# Side-chain swaps in a nanobody against ribosomal protein uL29

The target is large ribosomal subunit protein uL29 from Bacteroidota.

Target sequence: MKYADIKTLPNKELVERYKEEKKRLTKMRFQNTVAQIENPHKMKEARKDVARMLTELNSRRQEAEMNAIERKINQSQEN

Starting nanobody, numbered sequentially: QVQLVESGGGLVQAGGSLRLSCVVSGSISSHDIMGWYRQAPGKQRELVAAISGDGRTIYVDSVKGRFTISKDNAKKTVYLQMNSLKPEDTADYFCNLIIFGPPRTRVWGQGTQVTVSS

Modelled complex:
């Protein structure tokens, strides 16, 4: 999944996909621990997808808080 | 257990400069938001500047062009460079950290006094 596609997702859908991809990655790590053979390319792809989604979620949380701070300053000045 | 320790305050003449530092002890995320607030005698604490994990900055209008917020992630330190200081800038300056997580938490330092004489 490309980062540009991730950026178009609504918050609720992004959170759900992040949780699903994290669960899939945990399952693959467990299978490797018990000597099951997994495709290393699939593990690398899953890590990339989790990292991209987490980066976007963190960016959205930071932006929301900074926007809230800015609105508070602007409301104080307009009153 | 996160603690904030401010330093760099003092007495300075109008037009002078000071650099405040705030060192964070404990674990912080690169996504946490840091800021500087100030409280003059008899007034409520007000925001001076904030900086996000990705480097976005916000300043109150009264300090724009004179103050610069910055950070050094390796040193877990946030700075406030204060130039062209005015007597109206006299206040207790407090470092602030917003930690994202359940729950969202705000941490304060003990403050450092800045006094600007005319």
């Amino acid at each position: 999944m490309k980062y540009a596609d991730i950026k178009t997702l609504p918050n609720k859908e992004l959170v759900e996909r992040y949780k699903e991809e994290k669960k899939r990655l945990t399952k693959m790590r467990f299978q490797n621990t018990v000597a099951q053979i997994e495709n290393p390319h699939k593990m690398k792809e899953a890590r990339k997808d989790v990292a991209r989604m987490l980066t976007e979620l963190n960016s959205r949380r930071q932006e929301a808080e900074m926007n809230a701070i800015e609105r508070k300053i602007n409301q104080s000045q307009e009153n | 257990q996160v603690q904030l320790v401010e330093s760099g305050g003092g007495l300075v003449q109008a037009g002078g400069s000071l650099r405040l530092s705030c060192v964070v002890s404990g674990s912080i995320s690169s996504h946490d938001i840091m800021g500087w607030y100030r409280q003059a005698p008899g007034k409520q604490r007000e925001l001076v500047a904030a900086i996000s994990g990705d480097g976005r900055t916000i300043y109150v209008d009264s300090v724009k062009g004179r103050f610069t917020i910055s950070k050094d992630n390796a040193k877990k330190t946030v700075y406030l460079q204060m130039n062209s200081l005015k007597p109206e800038d006299t206040a207790d300056y407090f470092c602030n950290l917003i930690i994202f997580g359940p729950p969202r938490t705000r941490v304060w330092g003990q403050g450092t006094q800045v006094t600007v004489s005319s």

All structures and outcomes are computed rather than measured, with each effect inferred by comparing predicted interfaces.

## D54E and I58L

With D54E and I58L in CDR2, the modelled interface improves. The longer Glu54 keeps a backbone hydrogen bond to target Gln62 and reaches Ser59, despite lying near the like-charged Glu63. Leu58 covers target Met66, Ile69 and Glu70, as isoleucine does. The added reach may explain the gain, though neither swap is isolated. This design becomes the parent sequence.

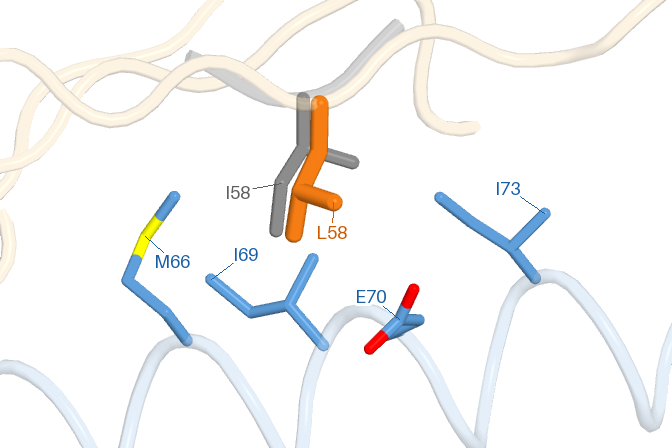
I58L beside target Met66, Ile69, Glu70 and Ile73, with the old side chain gray, the new orange and the target blue. Only one of the repeated predictions is pictured each time, with dashes for its possible hydrogen bonds; the description keeps to bonds found in a majority of the models.

## H31R and I51F

H31R with I51F makes a far poorer predicted binder, with no reliable placement on the target. In the parent sequence, CDR1's His31 hydrogen-bonds to target Asn58 and Gln62, while Ile51 only grazes Met66. Arginine may not reproduce those bonds, or phenylalanine may distort CDR2.

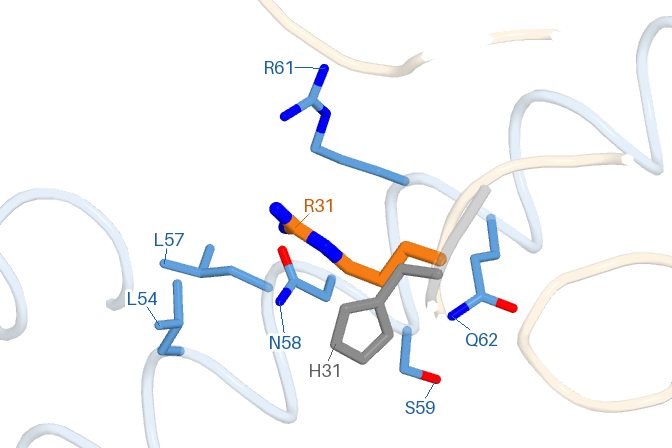
H31R overlaid on the parent pose, near target Asn58, Ser59 and Gln62.

## H31I and E54D

The predicted effect of H31I and E54D is neutral, so the parent sequence stays. Ile31 cannot make histidine's hydrogen bonds, the shorter Asp54 loses target Ser59, and the binder's Asp61 releases target Gln77. These polar contacts therefore appear dispensable.

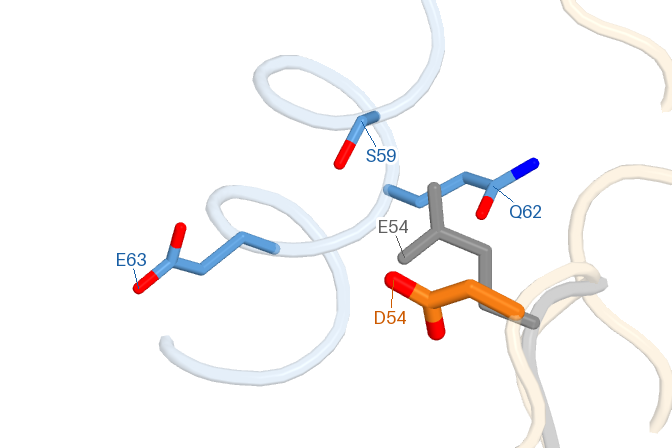
E54D beside target Ser59, Gln62 and Glu63.

## R56H and I98V

R56H and I98V are predicted to destabilize the complex severely, leaving its arrangement uncertain. The binder's Arg56 forms salt bridges with target Glu63 and Glu70, hydrogen-bonds to Asn67 and lies against Met66. Histidine, shorter and mostly uncharged, probably cannot span these partners. Valine also trims the CDR3 side chain resting on target Glu65.

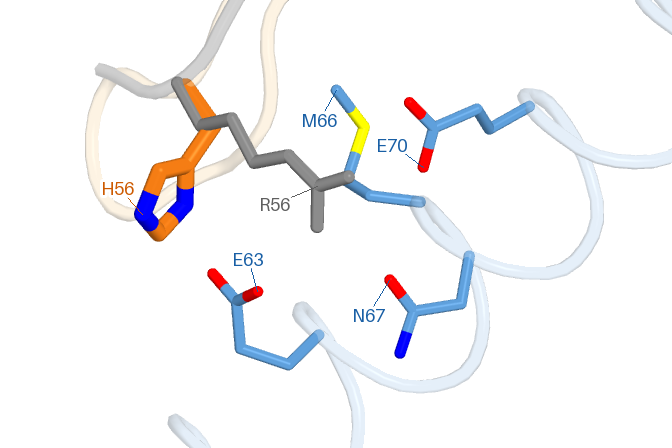
R56H overlaid on the parent pose, with target Glu63, Met66, Asn67 and Glu70.

## S52P and E54G

The design carrying S52P and E54G greatly underperforms in silico and cannot be placed confidently. Ser52 ordinarily touches target Met66, and Glu54 meets Ser59 and Gln62. Proline restricts the backbone while glycine loosens it, so CDR2 may lose its shape.

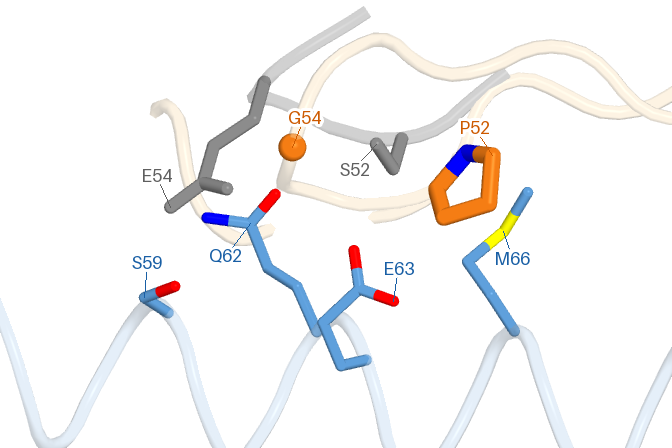
S52P and E54G overlaid on the parent pose, near target Ser59, Gln62 and Met66.

## R56H and R106Y

Under R56H and R106Y, the modelled interface deteriorates sharply, and no dependable structure emerges. CDR3's Arg106 only brushes target Glu65 in the parent sequence, so suspicion falls mainly on losing Arg56 and its salt bridges.

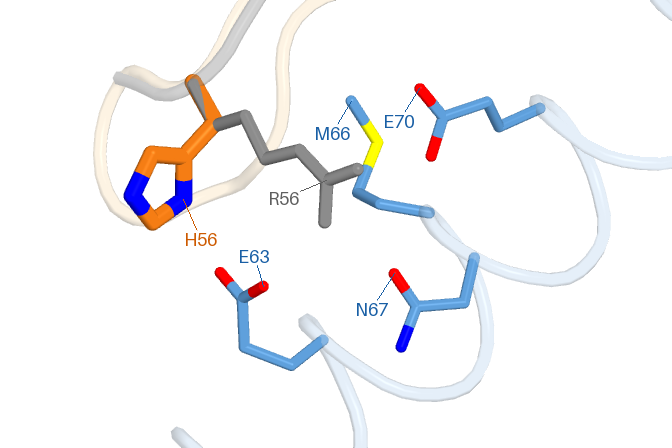
R56H overlaid on the parent pose, facing target Glu63 and Glu70.

## A50T and G53A

A50T and G53A have a strongly negative predicted effect, with the binding geometry unresolved. The binder's Ala50 sits against target Met66, and the Gly53 backbone hydrogen-bonds to Gln62. CDR2 may lack room here for even slightly larger residues.

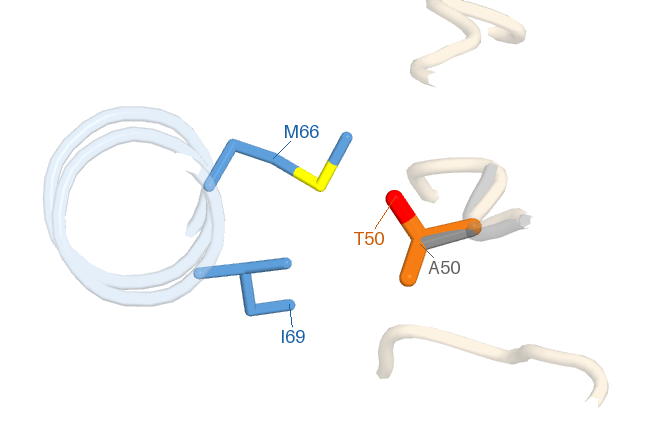
A50T overlaid on the parent pose, near target Met66 and Ile69.

## L58I and F100W

Combining L58I with F100W yields a poorer predicted binder. Ile58 retains leucine's partners, but CDR3's Trp100 keeps only target Arg61 and Glu65, losing phenylalanine's contact with Gln62. The binder's Glu54 also stops packing against target Ser59. The larger ring may fit less well, although reverting position 58 could contribute.

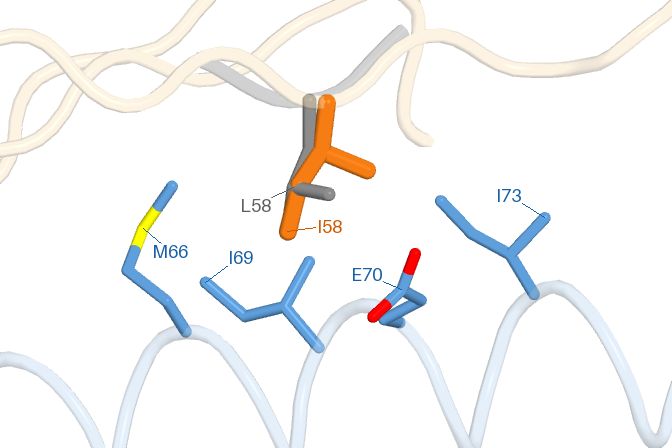
L58I beside target Met66, Ile69, Glu70 and Ile73.

## I33N and F100D

I33N and F100D are predicted to destabilize the complex greatly, and its structure becomes unreliable. CDR1's Ile33 normally covers target Gln62, Glu65 and Met66, while Phe100 covers Arg61, Gln62 and Glu65. Both swaps remove nonpolar surface, and aspartate might also repel target Glu65.

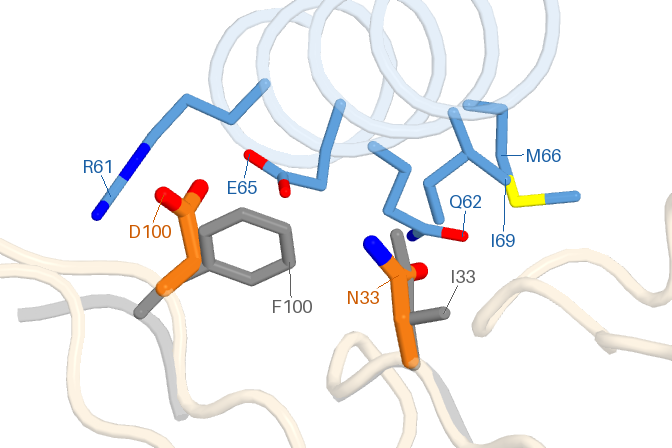
I33N and F100D overlaid on the parent pose, near target Arg61, Gln62, Glu65 and Met66.

## H31K, D32N and P102F

The design with H31K, D32N and P102F outperforms the parent sequence in silico and replaces it. Lys31 trades histidine's hydrogen bonds for packing against target Asn58 and Ser59. Two positions previously without steady contacts now engage: the Asn32 backbone bonds to target Gln62, and Phe102 meets Leu54, Leu57 and Arg61.

The binder's Phe100 adds a backbone bond to target Asn58, Ser52 gains Gln62, and Glu54 leaves Ser59 and bonds to Gln62 through its side chain. A ring covering two leucines is a plausible benefit, but the credit cannot be divided.

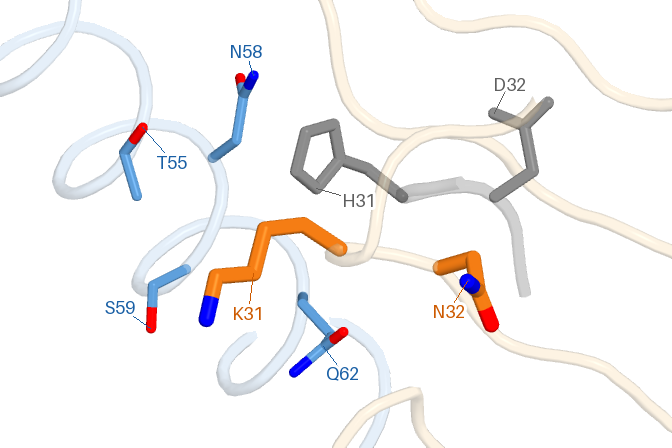
H31K and D32N beside target Thr55, Asn58, Ser59 and Gln62.

## F100A and R104K

After F100A and R104K, the modelled interface deteriorates drastically, with no trustworthy orientation. Alanine removes the ring lying across target Asn58, Arg61, Gln62 and Glu65. Lysine preserves the charge of Arg104, though perhaps not the geometry of its salt bridge to target Glu65.

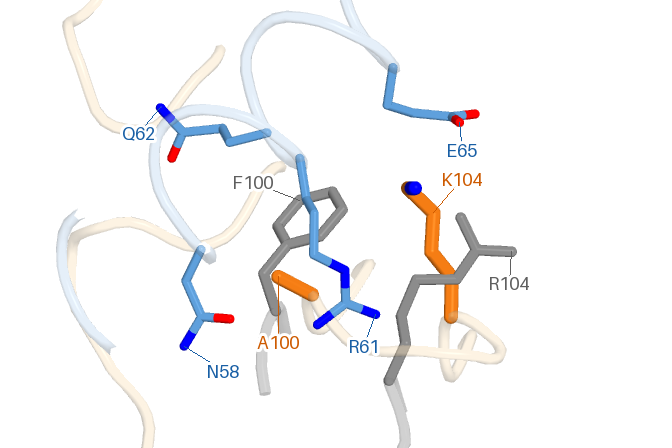
F100A and R104K overlaid on the parent pose, with target Asn58, Arg61, Gln62 and Glu65.

## Y59Q and F100M

Y59Q with F100M is a much poorer predicted binder whose position is uncertain. The binder's Tyr59 scarcely reaches target Ile73, making Phe100 the likelier loss. Flexible methionine, though hydrophobic, may not substitute for a flat ring.

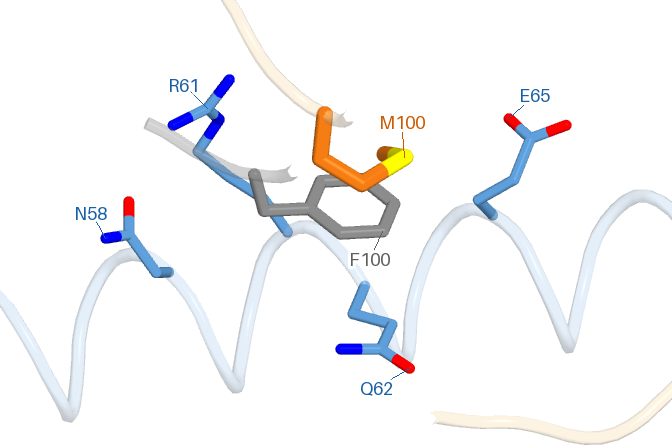
F100M beside target Asn58, Arg61, Gln62 and Glu65.

## S30N and G101Y

S30N and G101Y leave the modelled interface about as good as before, and neither is kept. Asn30, like serine, skims target Gln62, and Tyr101 preserves glycine's backbone bond to Arg61. The binder's Phe100 gains a backbone bond to target Arg61 and Arg106 a salt bridge to Glu65, while Phe102 loses Leu57, all without net benefit.

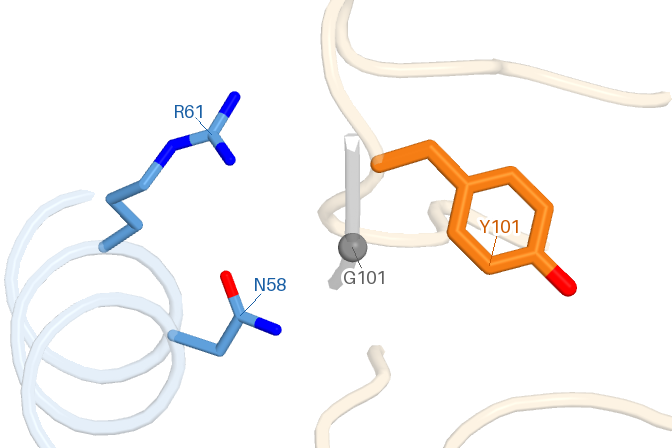
G101Y beside target Asn58 and Arg61.

## S30P, I33S and R56F

The predicted effect of S30P, I33S and R56F is severely negative, and the model finds no convincing complex. Ser30 is peripheral, but serine at 33 offers little cover for target Met66, and phenylalanine at 56 cannot pair with target Glu63 or Glu70.

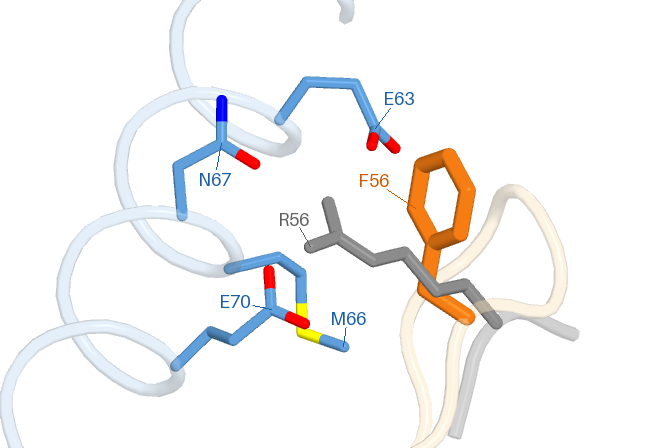
R56F overlaid on the parent pose, with target Glu63, Met66, Asn67 and Glu70.

## E54V, R56W and L58R

Together, E54V, R56W and L58R underperform by a wide margin in silico, without a credible binding mode. Valine cannot supply Glu54's side-chain bond to target Gln62, and tryptophan lacks Arg56's charge. Arginine at 58 fails to compensate, perhaps because target Met66 and Ile69 favor a nonpolar neighbor.

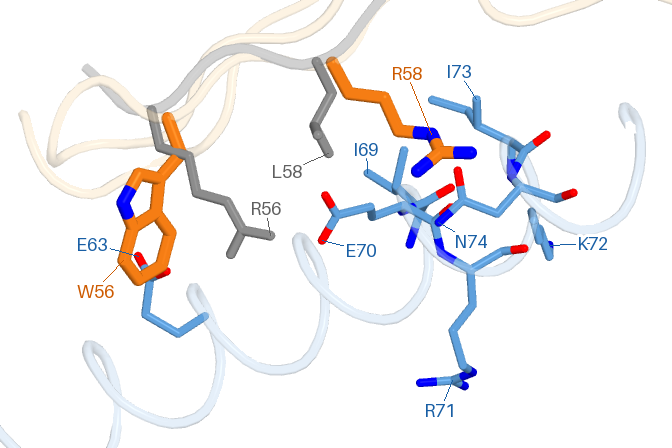
R56W and L58R overlaid on the parent pose, near target Glu63, Ile69, Glu70 and Ile73.

## P103R and T105I

P103R and T105I are predicted to stabilize the complex, and both enter the parent sequence. Neither CDR3 position contacts the target steadily, before or after. The binder's Gly101 shifts its backbone bond from target Arg61 to Asn58, Arg106 gains a salt bridge to Glu65, and Phe102 loses Leu57 and Arg61. The loop may be reshaped, but the contacts do not clearly explain the gain.

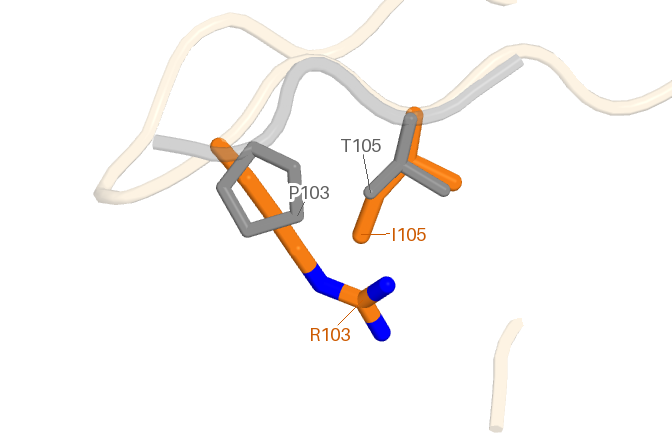
P103R and T105I, with no target residue close enough to be drawn.

## R56W and F100N

R56W and F100N give a far poorer predicted binder that lacks a well-defined placement. Tryptophan cannot form Arg56's salt bridges to target Glu63 and Glu70, and asparagine offers little of Phe100's packing surface. Either loss might suffice.

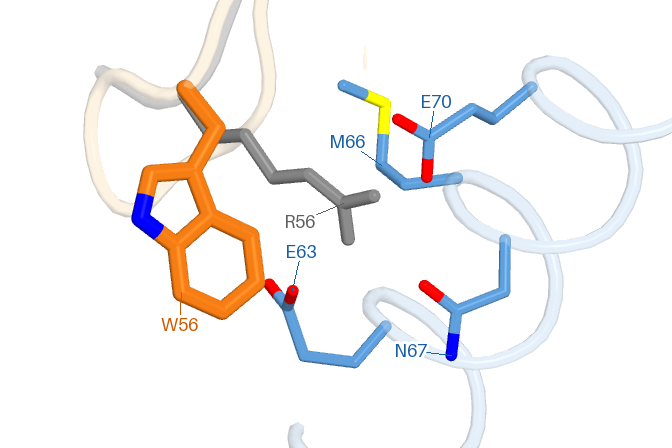
R56W overlaid on the parent pose, with target Glu63, Met66, Asn67 and Glu70.

## I33Y and S52V

With I33Y and S52V, the modelled interface deteriorates heavily and its geometry is in doubt. The binder's Ile33 and Ser52 both touch target Gln62 and Met66, so enlarging them together probably crowds a shared site.

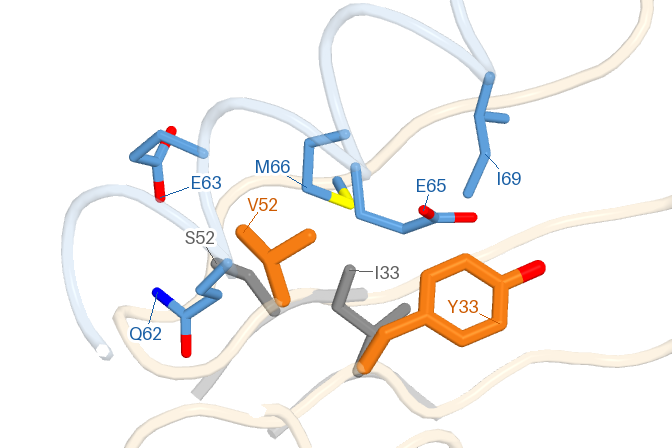
I33Y and S52V overlaid on the parent pose, near target Gln62, Glu65 and Met66.

## The resulting sequence

The best design carries H31K, D32N, D54E, I58L, P102F, P103R and T105I. It is a far better predicted binder than the starting nanobody, although confidence in its interface is only moderate.

Final sequence: QVQLVESGGGLVQAGGSLRLSCVVSGSISSKNIMGWYRQAPGKQRELVAAISGEGRTLYVDSVKGRFTISKDNAKKTVYLQMNSLKPEDTADYFCNLIIFGFRRIRVWGQGTQVTVSS

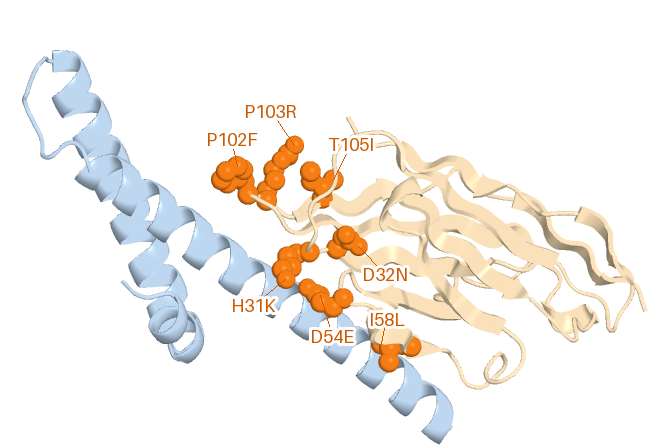
The final complex, with the target pale blue, the binder pale orange and side chains differing from the start as orange spheres.

## What the predictions favor

The predictions favor a binder lying along the target's helical surface from Leu54 to Gln77, centered on Gln62, Glu65 and Met66. Because swaps always come in groups, each preference is an inference.

The strongest patterns involve the binder's Arg56, whose long, positive side chain bridges target Glu63 and Glu70, and Phe100, whose ring covers target Asn58 through Glu65. Every design replacing either underperforms in silico. Around target Met66, the models favor medium aliphatic side chains at binder positions 33 and 58 and small residues at 50, 52 and 53.

The best design also places Phe102 against target Leu54, and Ile98, Arg104 and Arg106 against Glu65. Binder positions 30, 31, 54 and 101 tolerate some variation, and CDR3 residues away from the target are worth exploring. The predictions argue against removing the charge at 56, replacing the ring at 100, making 33 polar or bulky, and crowding CDR2.